The target is NikR from Ferrimonas, a nickel-responsive transcriptional regulator. The site is a largely helical surface where acidic and amide side chains lie beside exposed leucines, and the binder is a nanobody.

Target sequence: MTTERITVSLDSALLADFDLMAEQGSYRNRSELFRDMVRERRADNLIQAQPEMACMANLSYVFDTRKRTLMTRLMENLHQHHQIVRATQVVCLDDHFRMESVVLTGAAEALQEFANLQLSESGVMNGCLHLVPMMGGFSDS

Starting nanobody sequence: QLQLVESGGGLVQAGGSMRLSCAASRNISYLLMGWHRQAPGKQRELVAKIVSDRTDYADSVKGRFTISRDNTKNTVYLQMNSLKVEDTAVYYCAAILYYNNWQYWGQGTQVTVSS

Predicted structure:
């Protein structure tokens, strides 16, 4: 893909808010945050327009194993949503943190709702949902 | 664009009840929604949040406050029972769209609990 450069002007207060968002989200630079904001707005627009569109998705996040009930709650959420959960992978990062990657299929709205459920848990961080619409659906009639 | 409008605040006596409403301008069924409050001279604090059928509450309000929503009306509620003077604050409805921080906020509604 071809990369283009743009220049934008923001007032000082808005730029400070933008930079705070980048710091809180652990972005390496302003361009990373900007790209994610564009992608997230596009995904939300899709969900608003076609909430039942069949999608595949990957949900990834890091969680703190020291939070006493967190692993149980995350696992229970996965079990309660087994209809959309296709696969999970858990990687130990160190003594305290694990990463979980979850492959999902289902209606766009349902996948976003599940992502929000997992990412709302205290001790979960670095969340990302990559939502991919399935072109034309998959139907053998 | 998401707009949030709170209503239902006002003056209430300690021990009383009040229900706040937050009307959203669009479908919120899949969003993380929440109520925050800010007392004078204090930092804004999360009071309650809801996503899907999962609710969570600050320790100071557990058993007294209930968050709920009606997705057909795009509305989130906060039922506040057994109110205390310490609950006096401006209450804000908020939403997360992008997984990072509370991004969308209402203008707030004042709740004053008199003894």
């Amino acid at each position: 893909m071809t990369t283009e450069r743009i220049t934008v002007s923001l007032d000082s207060a808005l730029l400070a808010d933008f930079d705070l968002m980048a710091e809180q989200g652990s972005y390496r630079n302003r361009s990373e945050l900007f790209r994610d904001m564009v992608r997230e707005r596009r995904a939300d627009n899709l969900i608003q327009a076609q909430p039942e569109m069949a999608c595949m998705a990957n949900l990834s996040y890091v969680f703190d194993t020291r939070k006493r009930t967190l692993m149980t709650r995350l696992m229970e959420n996965l079990h309660q949503h087994h209809q959309i959960v296709r696969a999970t992978q858990v990687v130990c990062l160190d003594d305290h943190f694990r990463m979980e990657s979850v492959v999902l299929t289902g209606a766009a709205e349902a996948l976003q709702e599940f992502a929000n459920l997992q990412l709302s848990e205290s001790g979960v961080m670095n969340g990302c949902l990559h939502l991919v619409p399935m072109m034309g659906g998959f139907s053998d009639s | 664009q998401l707009q949030l409008v709170e209503s239902g605040g006002g003056l209430v006596q300690a021990g009383g009840s009040m229900r706040l409403s937050c009307a959203a301008s669009r479908n919120i069924s899949y969003l993380l929604m929440g109520w925050h409050r800010q007392a004078p001279g204090k930092q804004r604090e999360l009071v309650a949040k809801i996503v899907s059928d999962r609710t969570d509450y600050a320790d100071s309000v557990k058993g007294r406050f209930t968050i709920s929503r009606d997705n057909t009306k795009n509305t989130v509620y906060l039922q506040m029972n057994s109110l205390k003077v310490e609950d006096t604050a401006v209450y804000y409805c908020a939403a997360i769209l992008y997984y990072n921080n509370w991004q969308y906020w209402g203008q707030g509604t004042q709740v004053t609990v008199s003894s």

All structures and binding outcomes described here are computed, and none is measured. Numbering runs sequentially along each chain, without an antibody scheme, and residues belong to the nanobody unless marked as the target's. Each candidate is compared with the parent sequence, the best design up to that point.

The first candidate combines p.Leu31Asn, p.Val51His, p.Asn101Leu and p.Tyr104Asp, and it ranks far worse. Val51 in CDR2 rests against target Asn116 and Leu117, while the other three positions only graze the target. A larger, polar histidine may suit the leucine poorly, but the candidate has no reliable bound structure to show this.

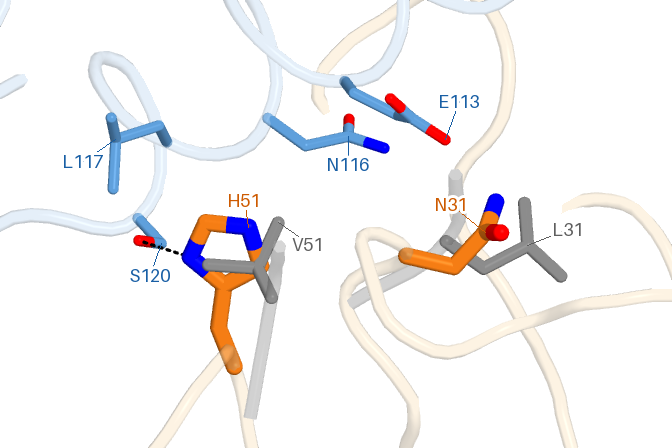
Swaps p.Val51His and p.Leu31Asn, with old side chains in gray, new ones in orange, and target Asn116, Leu117 and Ser120 in blue. Only one of the repeated predictions is pictured each time, with dashes for its possible hydrogen bonds; only those that persist from model to model count as bonds in the text.

The predicted effect of p.Arg26Leu, p.Tyr30Leu, p.Val51Ser and p.Tyr98Met is strongly negative. In the parent's CDR1, Arg26 forms a salt bridge with target Asp44, and Tyr30 hydrogen-bonds to target Asp44 and Gln48. Leucine side chains can do neither, which may be why no dependable binding mode emerges.

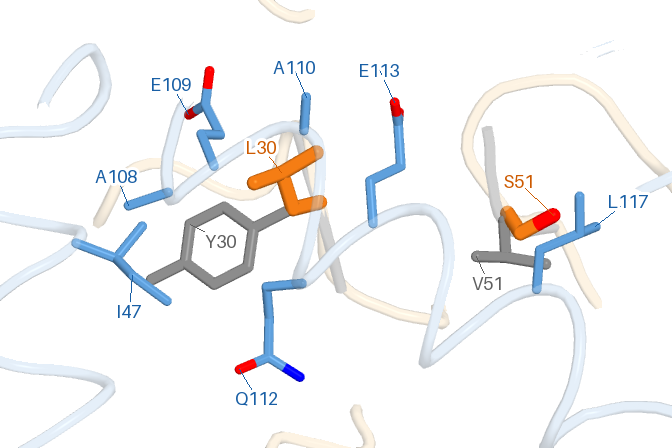
Swaps p.Tyr30Leu and p.Val51Ser with target Ile47, Glu109, Glu113 and Leu117.

Together, p.Arg54Asn, p.Tyr98Arg, p.Tyr99Val and p.Asn101His are predicted to destabilize the complex severely. In CDR3, Tyr98 lies against target Glu40 and Arg41, and Tyr99 covers a patch including target Leu119 and Leu129. An arginine near target Arg41 could be repelled, although the new side chains cannot be placed with confidence.

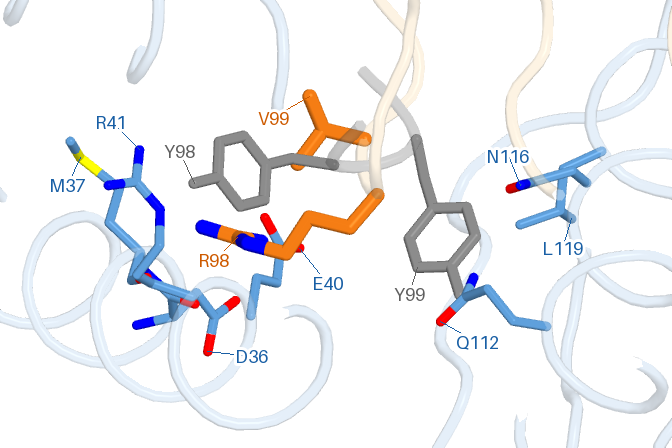
Swaps p.Tyr98Arg and p.Tyr99Val with target Glu40, Arg41, Gln112 and Leu119.

A candidate carrying p.Arg26Asn, p.Ser29Pro, p.Val51Tyr and p.Tyr104Asn ranks much worse. It removes the charge that pairs with target Asp44 and the serine that hydrogen-bonds to target Glu109. Proline may also distort CDR1, and tyrosine may crowd target Leu117, but the bound arrangement is uncertain.

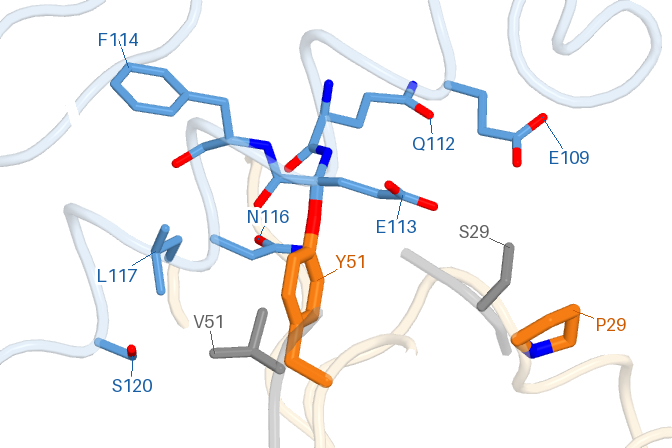
Swaps p.Val51Tyr and p.Ser29Pro with target Glu109, Asn116 and Leu117.

For p.Arg26Gln, p.Val51Tyr, p.Tyr98Trp and p.Tyr99Leu, the predicted effect is large and negative. Glutamine cannot keep the salt bridge to target Asp44, and the tyrosines that hydrogen-bond to target Arg41 and Gln112 are both replaced. No credible complex results, so these possible causes remain unresolved.

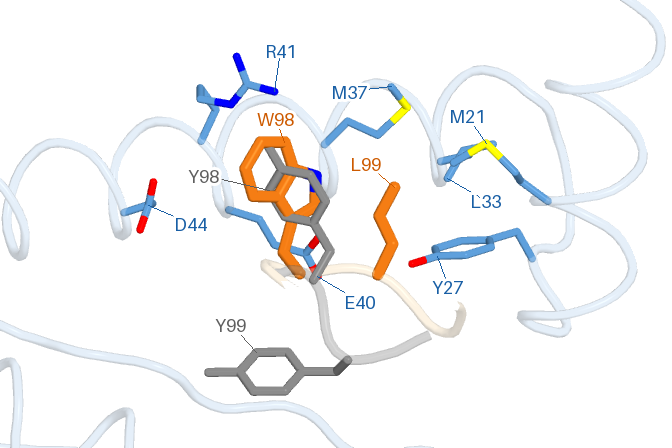
Swaps p.Tyr99Leu and p.Tyr98Trp with target Met37, Glu40, Arg41 and Asp44.

With p.Arg54Tyr, p.Tyr98Phe, p.Tyr99Arg and p.Asn101Gln, the nanobody ranks far worse. Arg54 in CDR2 hydrogen-bonds to target Asn77 in the parent, and Tyr99 sits on a partly nonpolar patch. Losing that arginine or bringing charge onto the patch could explain the lack of a well-defined complex.

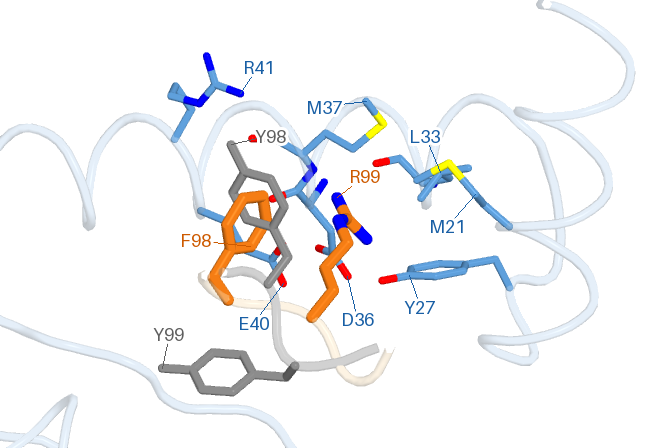
Swaps p.Tyr99Arg and p.Tyr98Phe with target Asp36, Met37, Glu40 and Arg41.

The pair p.Tyr98Asn and p.Tyr99Asn is predicted to stabilize the complex. Asn98 gives up the tyrosine's contacts with target Arg41, but stays against target Glu40 and hydrogen-bonds to its backbone. Asn99 leaves the patch around target Gln112 and Leu119 and also bonds to target Glu40.

The unchanged Asn100 now bonds to the backbone of target Leu119 and Asn126 and touches target Met125, while Tyr30 loses its bond to target Gln48. Small amides in place of bulky rings plausibly let CDR3 settle closer to the target's main chain, though neither swap can be credited alone. Both enter the parent sequence.

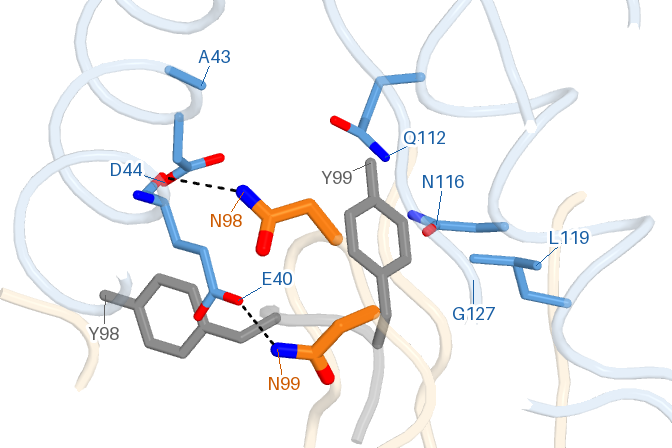
Swaps p.Tyr99Asn and p.Tyr98Asn with target Glu40, Gln112, Asn116 and Leu119.

Adding p.Leu32Ala, p.Ile96Leu, p.Leu97His and p.Tyr104Asn has a positive predicted effect. In CDR3, Ile96 only brushes target Asn116, whereas Leu96 fits against target Leu119 and Ser120. His97 trades the leucine's contacts with target Asp44 and Asn116 for packing and a hydrogen bond with target Glu40. Ala32 in CDR1 keeps only faint contact with target Ser120, and Asn104 loses the tyrosine's bond to target Arg41.

Elsewhere, Tyr30 regains its bond to target Gln48, the Asn98 backbone bonds to target Glu40, and Asn100 reaches the backbone of target Val124. Arg26, Ser29 and Gln103 lose hydrogen bonds to target Gln48, Glu109 and Glu40, respectively. The net gain may come from matching leucine with leucine and a donor with a carboxylate, but no swap is isolated. All four are carried forward.

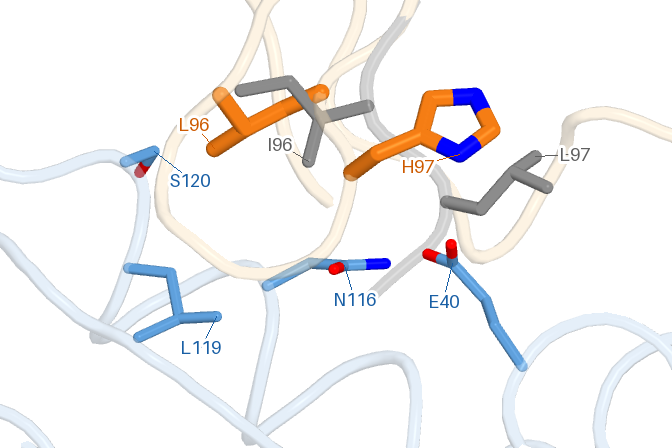
Swaps p.Leu97His and p.Ile96Leu with target Glu40, Asn116, Leu119 and Ser120.

On this new parent sequence, p.Arg26Asn, p.Val51Pro, p.Ser52Trp and p.Asn98Trp rank far worse. Asn98 by now hydrogen-bonds to target Asp36 and the backbone of target Leu129, and Ser52 in CDR2 bonds to target Glu113. Tryptophan may be too large for either polar site, although no trustworthy structure confirms it.

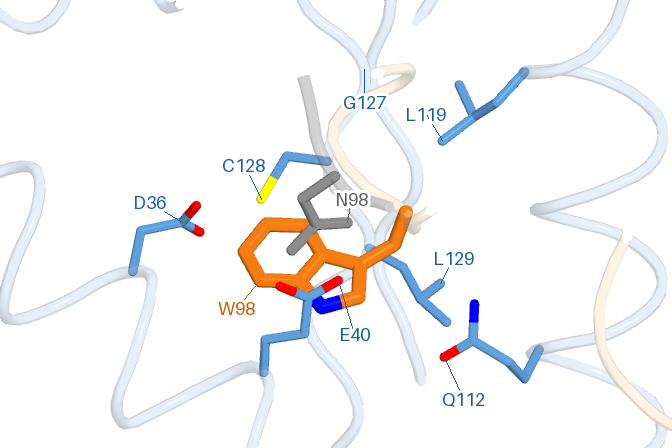
Swap p.Asn98Trp with target Asp36, Glu40, Cys128 and Leu129.

The swaps p.Arg26Leu and p.Val51Ser are predicted to destabilize the complex greatly. They remove the charge facing target Asp44 and the nonpolar side chain against target Leu117, and the nanobody no longer docks convincingly. At least one of the original residues therefore appears important.

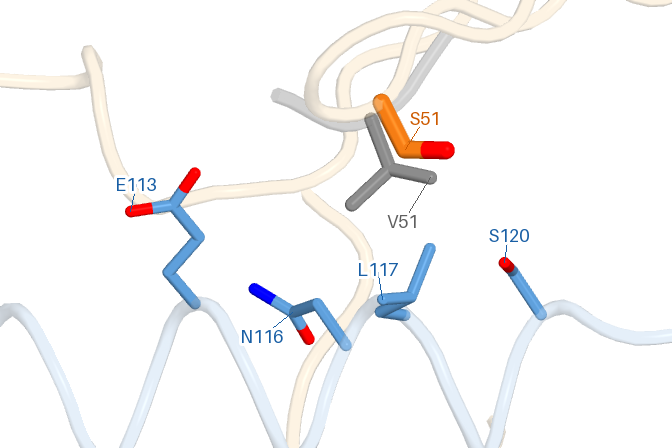
Swap p.Val51Ser with target Glu113, Asn116, Leu117 and Ser120.

Combining p.Tyr30Asp, p.Ala32Val, p.Arg54Asn and p.Leu96Asp gives a sharply negative predicted effect. The Tyr30 ring lies against target Ile47, Glu109, Gln112 and Glu113, so an aspartate there would probably lose packing and meet like charges. Asp96 would bring charge beside target Leu119. Both readings rest on the parent, since the candidate's placement is unreliable.

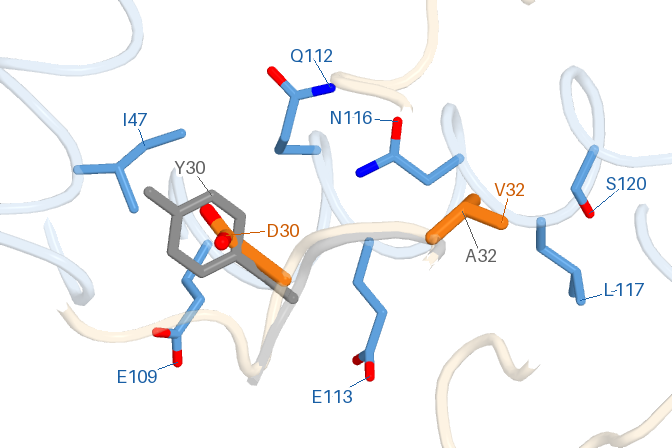
Swaps p.Tyr30Asp and p.Ala32Val with target Ile47, Glu109, Glu113 and Ser120.

The candidate with p.Lys49Ser and p.His97Arg ranks much worse. Lys49 in CDR2 hydrogen-bonds to the backbone of target Ser120, which serine is probably too short to reach. Arginine could in principle pair with target Glu40 as histidine does, yet no clear binding mode is found, and either swap may be responsible.

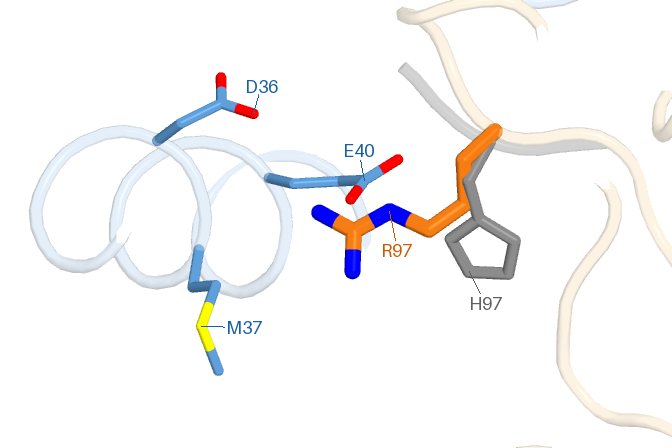
Swap p.His97Arg with target Asp36, Met37 and Glu40.

Introducing p.Val51Trp, p.Ser52Asn, p.Asn99Leu and p.Asn100Leu is predicted to destabilize the complex markedly. In the parent, Asn99 hydrogen-bonds to target Gly25, Asn126 and Gly127, and Asn100 to the backbone of target Leu119, Val124, Asn126 and Gly127. Leucine has a similar size but no amide, a possible reason, alongside the CDR2 swaps, that the docking becomes uncertain.

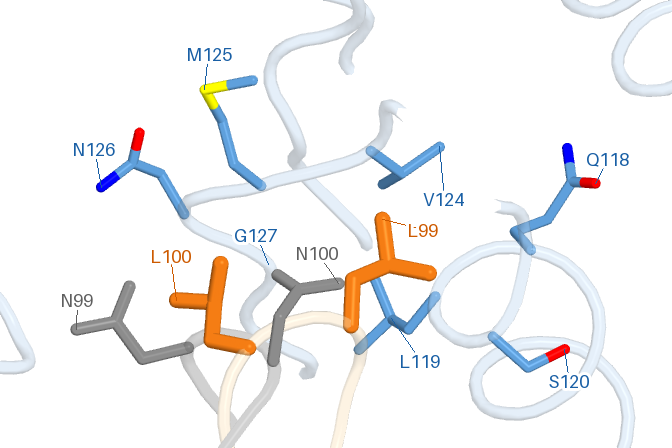
Swaps p.Asn100Leu and p.Asn99Leu with target Leu119, Val124, Asn126 and Gly127.

The set p.Ser52Gly, p.Arg54Lys, p.Asn99Asp and p.Asn100Ser ranks far worse. Glycine lacks the hydroxyl facing target Glu113, and lysine may not reproduce the bonds from Arg54 to target Asn77 and Gln80. In CDR3, aspartate lacks the amide donor and serine has less reach. Although chemically modest, these swaps together leave no dependable complex.

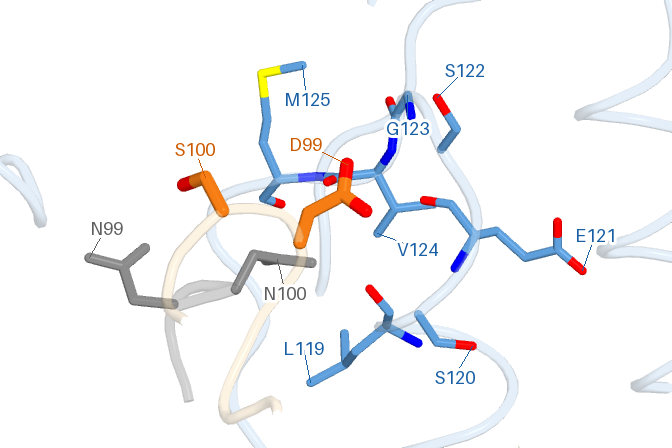
Swaps p.Asn100Ser and p.Asn99Asp with target Leu119, Ser120, Val124 and Met125.

With p.Tyr30Arg and p.Val51Leu, the predicted effect is strongly negative. Arginine might seem suited to target Asp44, Glu109 and Glu113 around Tyr30, but the candidate has no well-supported placement. The ring's shape may matter more than charge, or leucine may overfill the valine's space beside target Leu117.

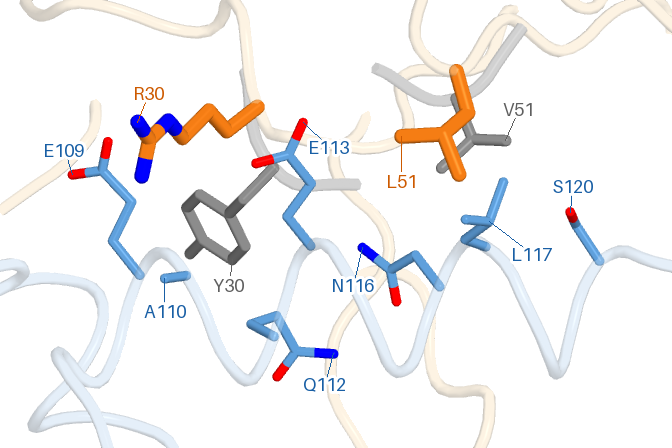
Swaps p.Tyr30Arg and p.Val51Leu with target Glu109, Glu113, Asn116 and Leu117.

A candidate bearing p.Ser52Gly, p.Leu96Asn, p.His97Asn and p.Asn99Tyr ranks much worse. It makes the partner of target Leu119 polar, shortens the donor to target Glu40, and restores a bulky ring where Asn99 meets target Gly25 and Asn126. Any of these could unsettle CDR3, but the new contacts cannot be assigned.

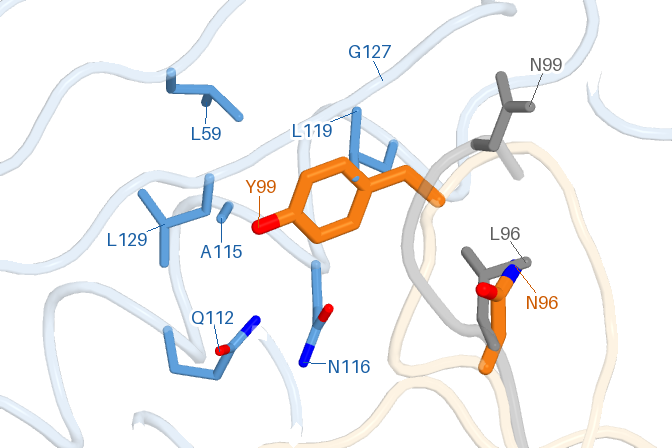
Swaps p.Asn99Tyr and p.Leu96Asn with target Asn116, Leu119, Gly127 and Leu129.

The pair p.Arg54Asn and p.Asn100Gly ranks worse. Asn54 still touches target Leu117 but loses the hydrogen bonds to target Asn77 and Gln80. Gly100 only skims target Leu119 and Gly127, without the asparagine's bonds to the target backbone. Ser29 replaces Asn27 in bonding to target Glu109, among other shifts. The lost polar contacts probably outweigh the gains, and the parent sequence is kept.

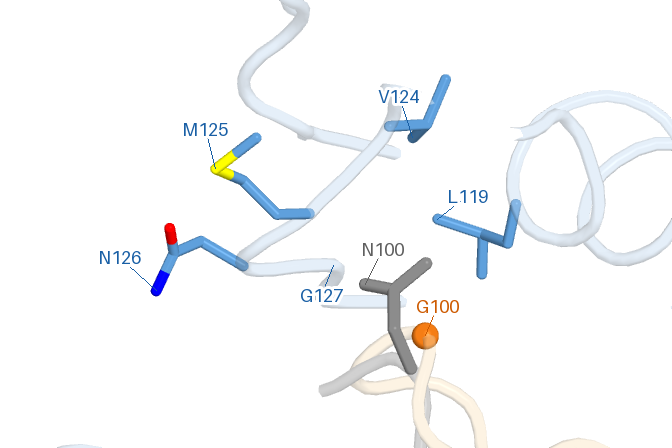
Swap p.Asn100Gly with target Leu119, Val124, Met125, Asn126 and Gly127.

Together, p.Leu31His and p.Leu96Asn are predicted to destabilize the complex severely. Leu31 in CDR1 hardly meets target Asn116, whereas Leu96 sits against target Leu119 and Ser120. Losing that packing is the simpler explanation, but without a reliable structure, an effect on the shape of CDR1 remains possible.

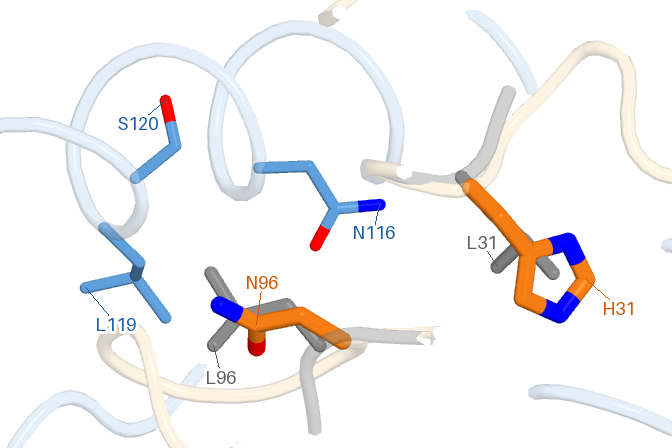
Swaps p.Leu96Asn and p.Leu31His with target Asn116, Leu119 and Ser120.

The best design overall carries p.Leu32Ala, p.Ile96Leu, p.Leu97His, p.Tyr98Asn, p.Tyr99Asn and p.Tyr104Asn. It ranks far better than the starting nanobody, and its interface is predicted with moderate confidence.

Final nanobody sequence: QLQLVESGGGLVQAGGSMRLSCAASRNISYLAMGWHRQAPGKQRELVAKIVSDRTDYADSVKGRFTISRDNTKNTVYLQMNSLKVEDTAVYYCAALHNNNNWQNWGQGTQVTVSS

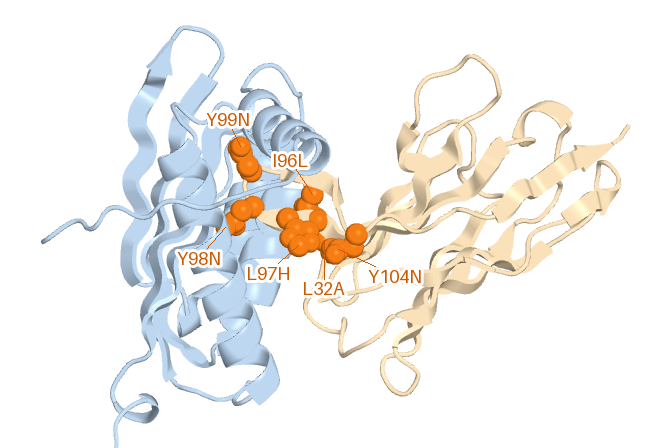
The whole final complex, with the target in pale blue, the nanobody in pale orange, and side chains that differ from the start as orange spheres.

Against this target, the predictions favor a CDR3 with a nonpolar anchor followed by compact hydrogen-bonding side chains. Leu96 meets target Leu119, His97 pairs with target Glu40, and asparagines at 98 to 100 engage target Asp36 and the target backbone, especially between Val124 and Leu129. In CDR1, they favor keeping the positive Arg26 by target Asp44 and the ring and hydroxyl of Tyr30. In CDR2, they favor the small, nonpolar Val51 against target Leu117, Ser52 by target Glu113, and the long donors Lys49 and Arg54.

The predictions disfavor candidates with bulky rings at 98 and 99, polar residues at 96, no amide at 100, or replacements for Arg26, Tyr30 or Val51. Added positive charge does not rescue any candidate, despite the acidic site. Because every candidate carries several swaps, these preferences are firmer for the combinations than for any single position.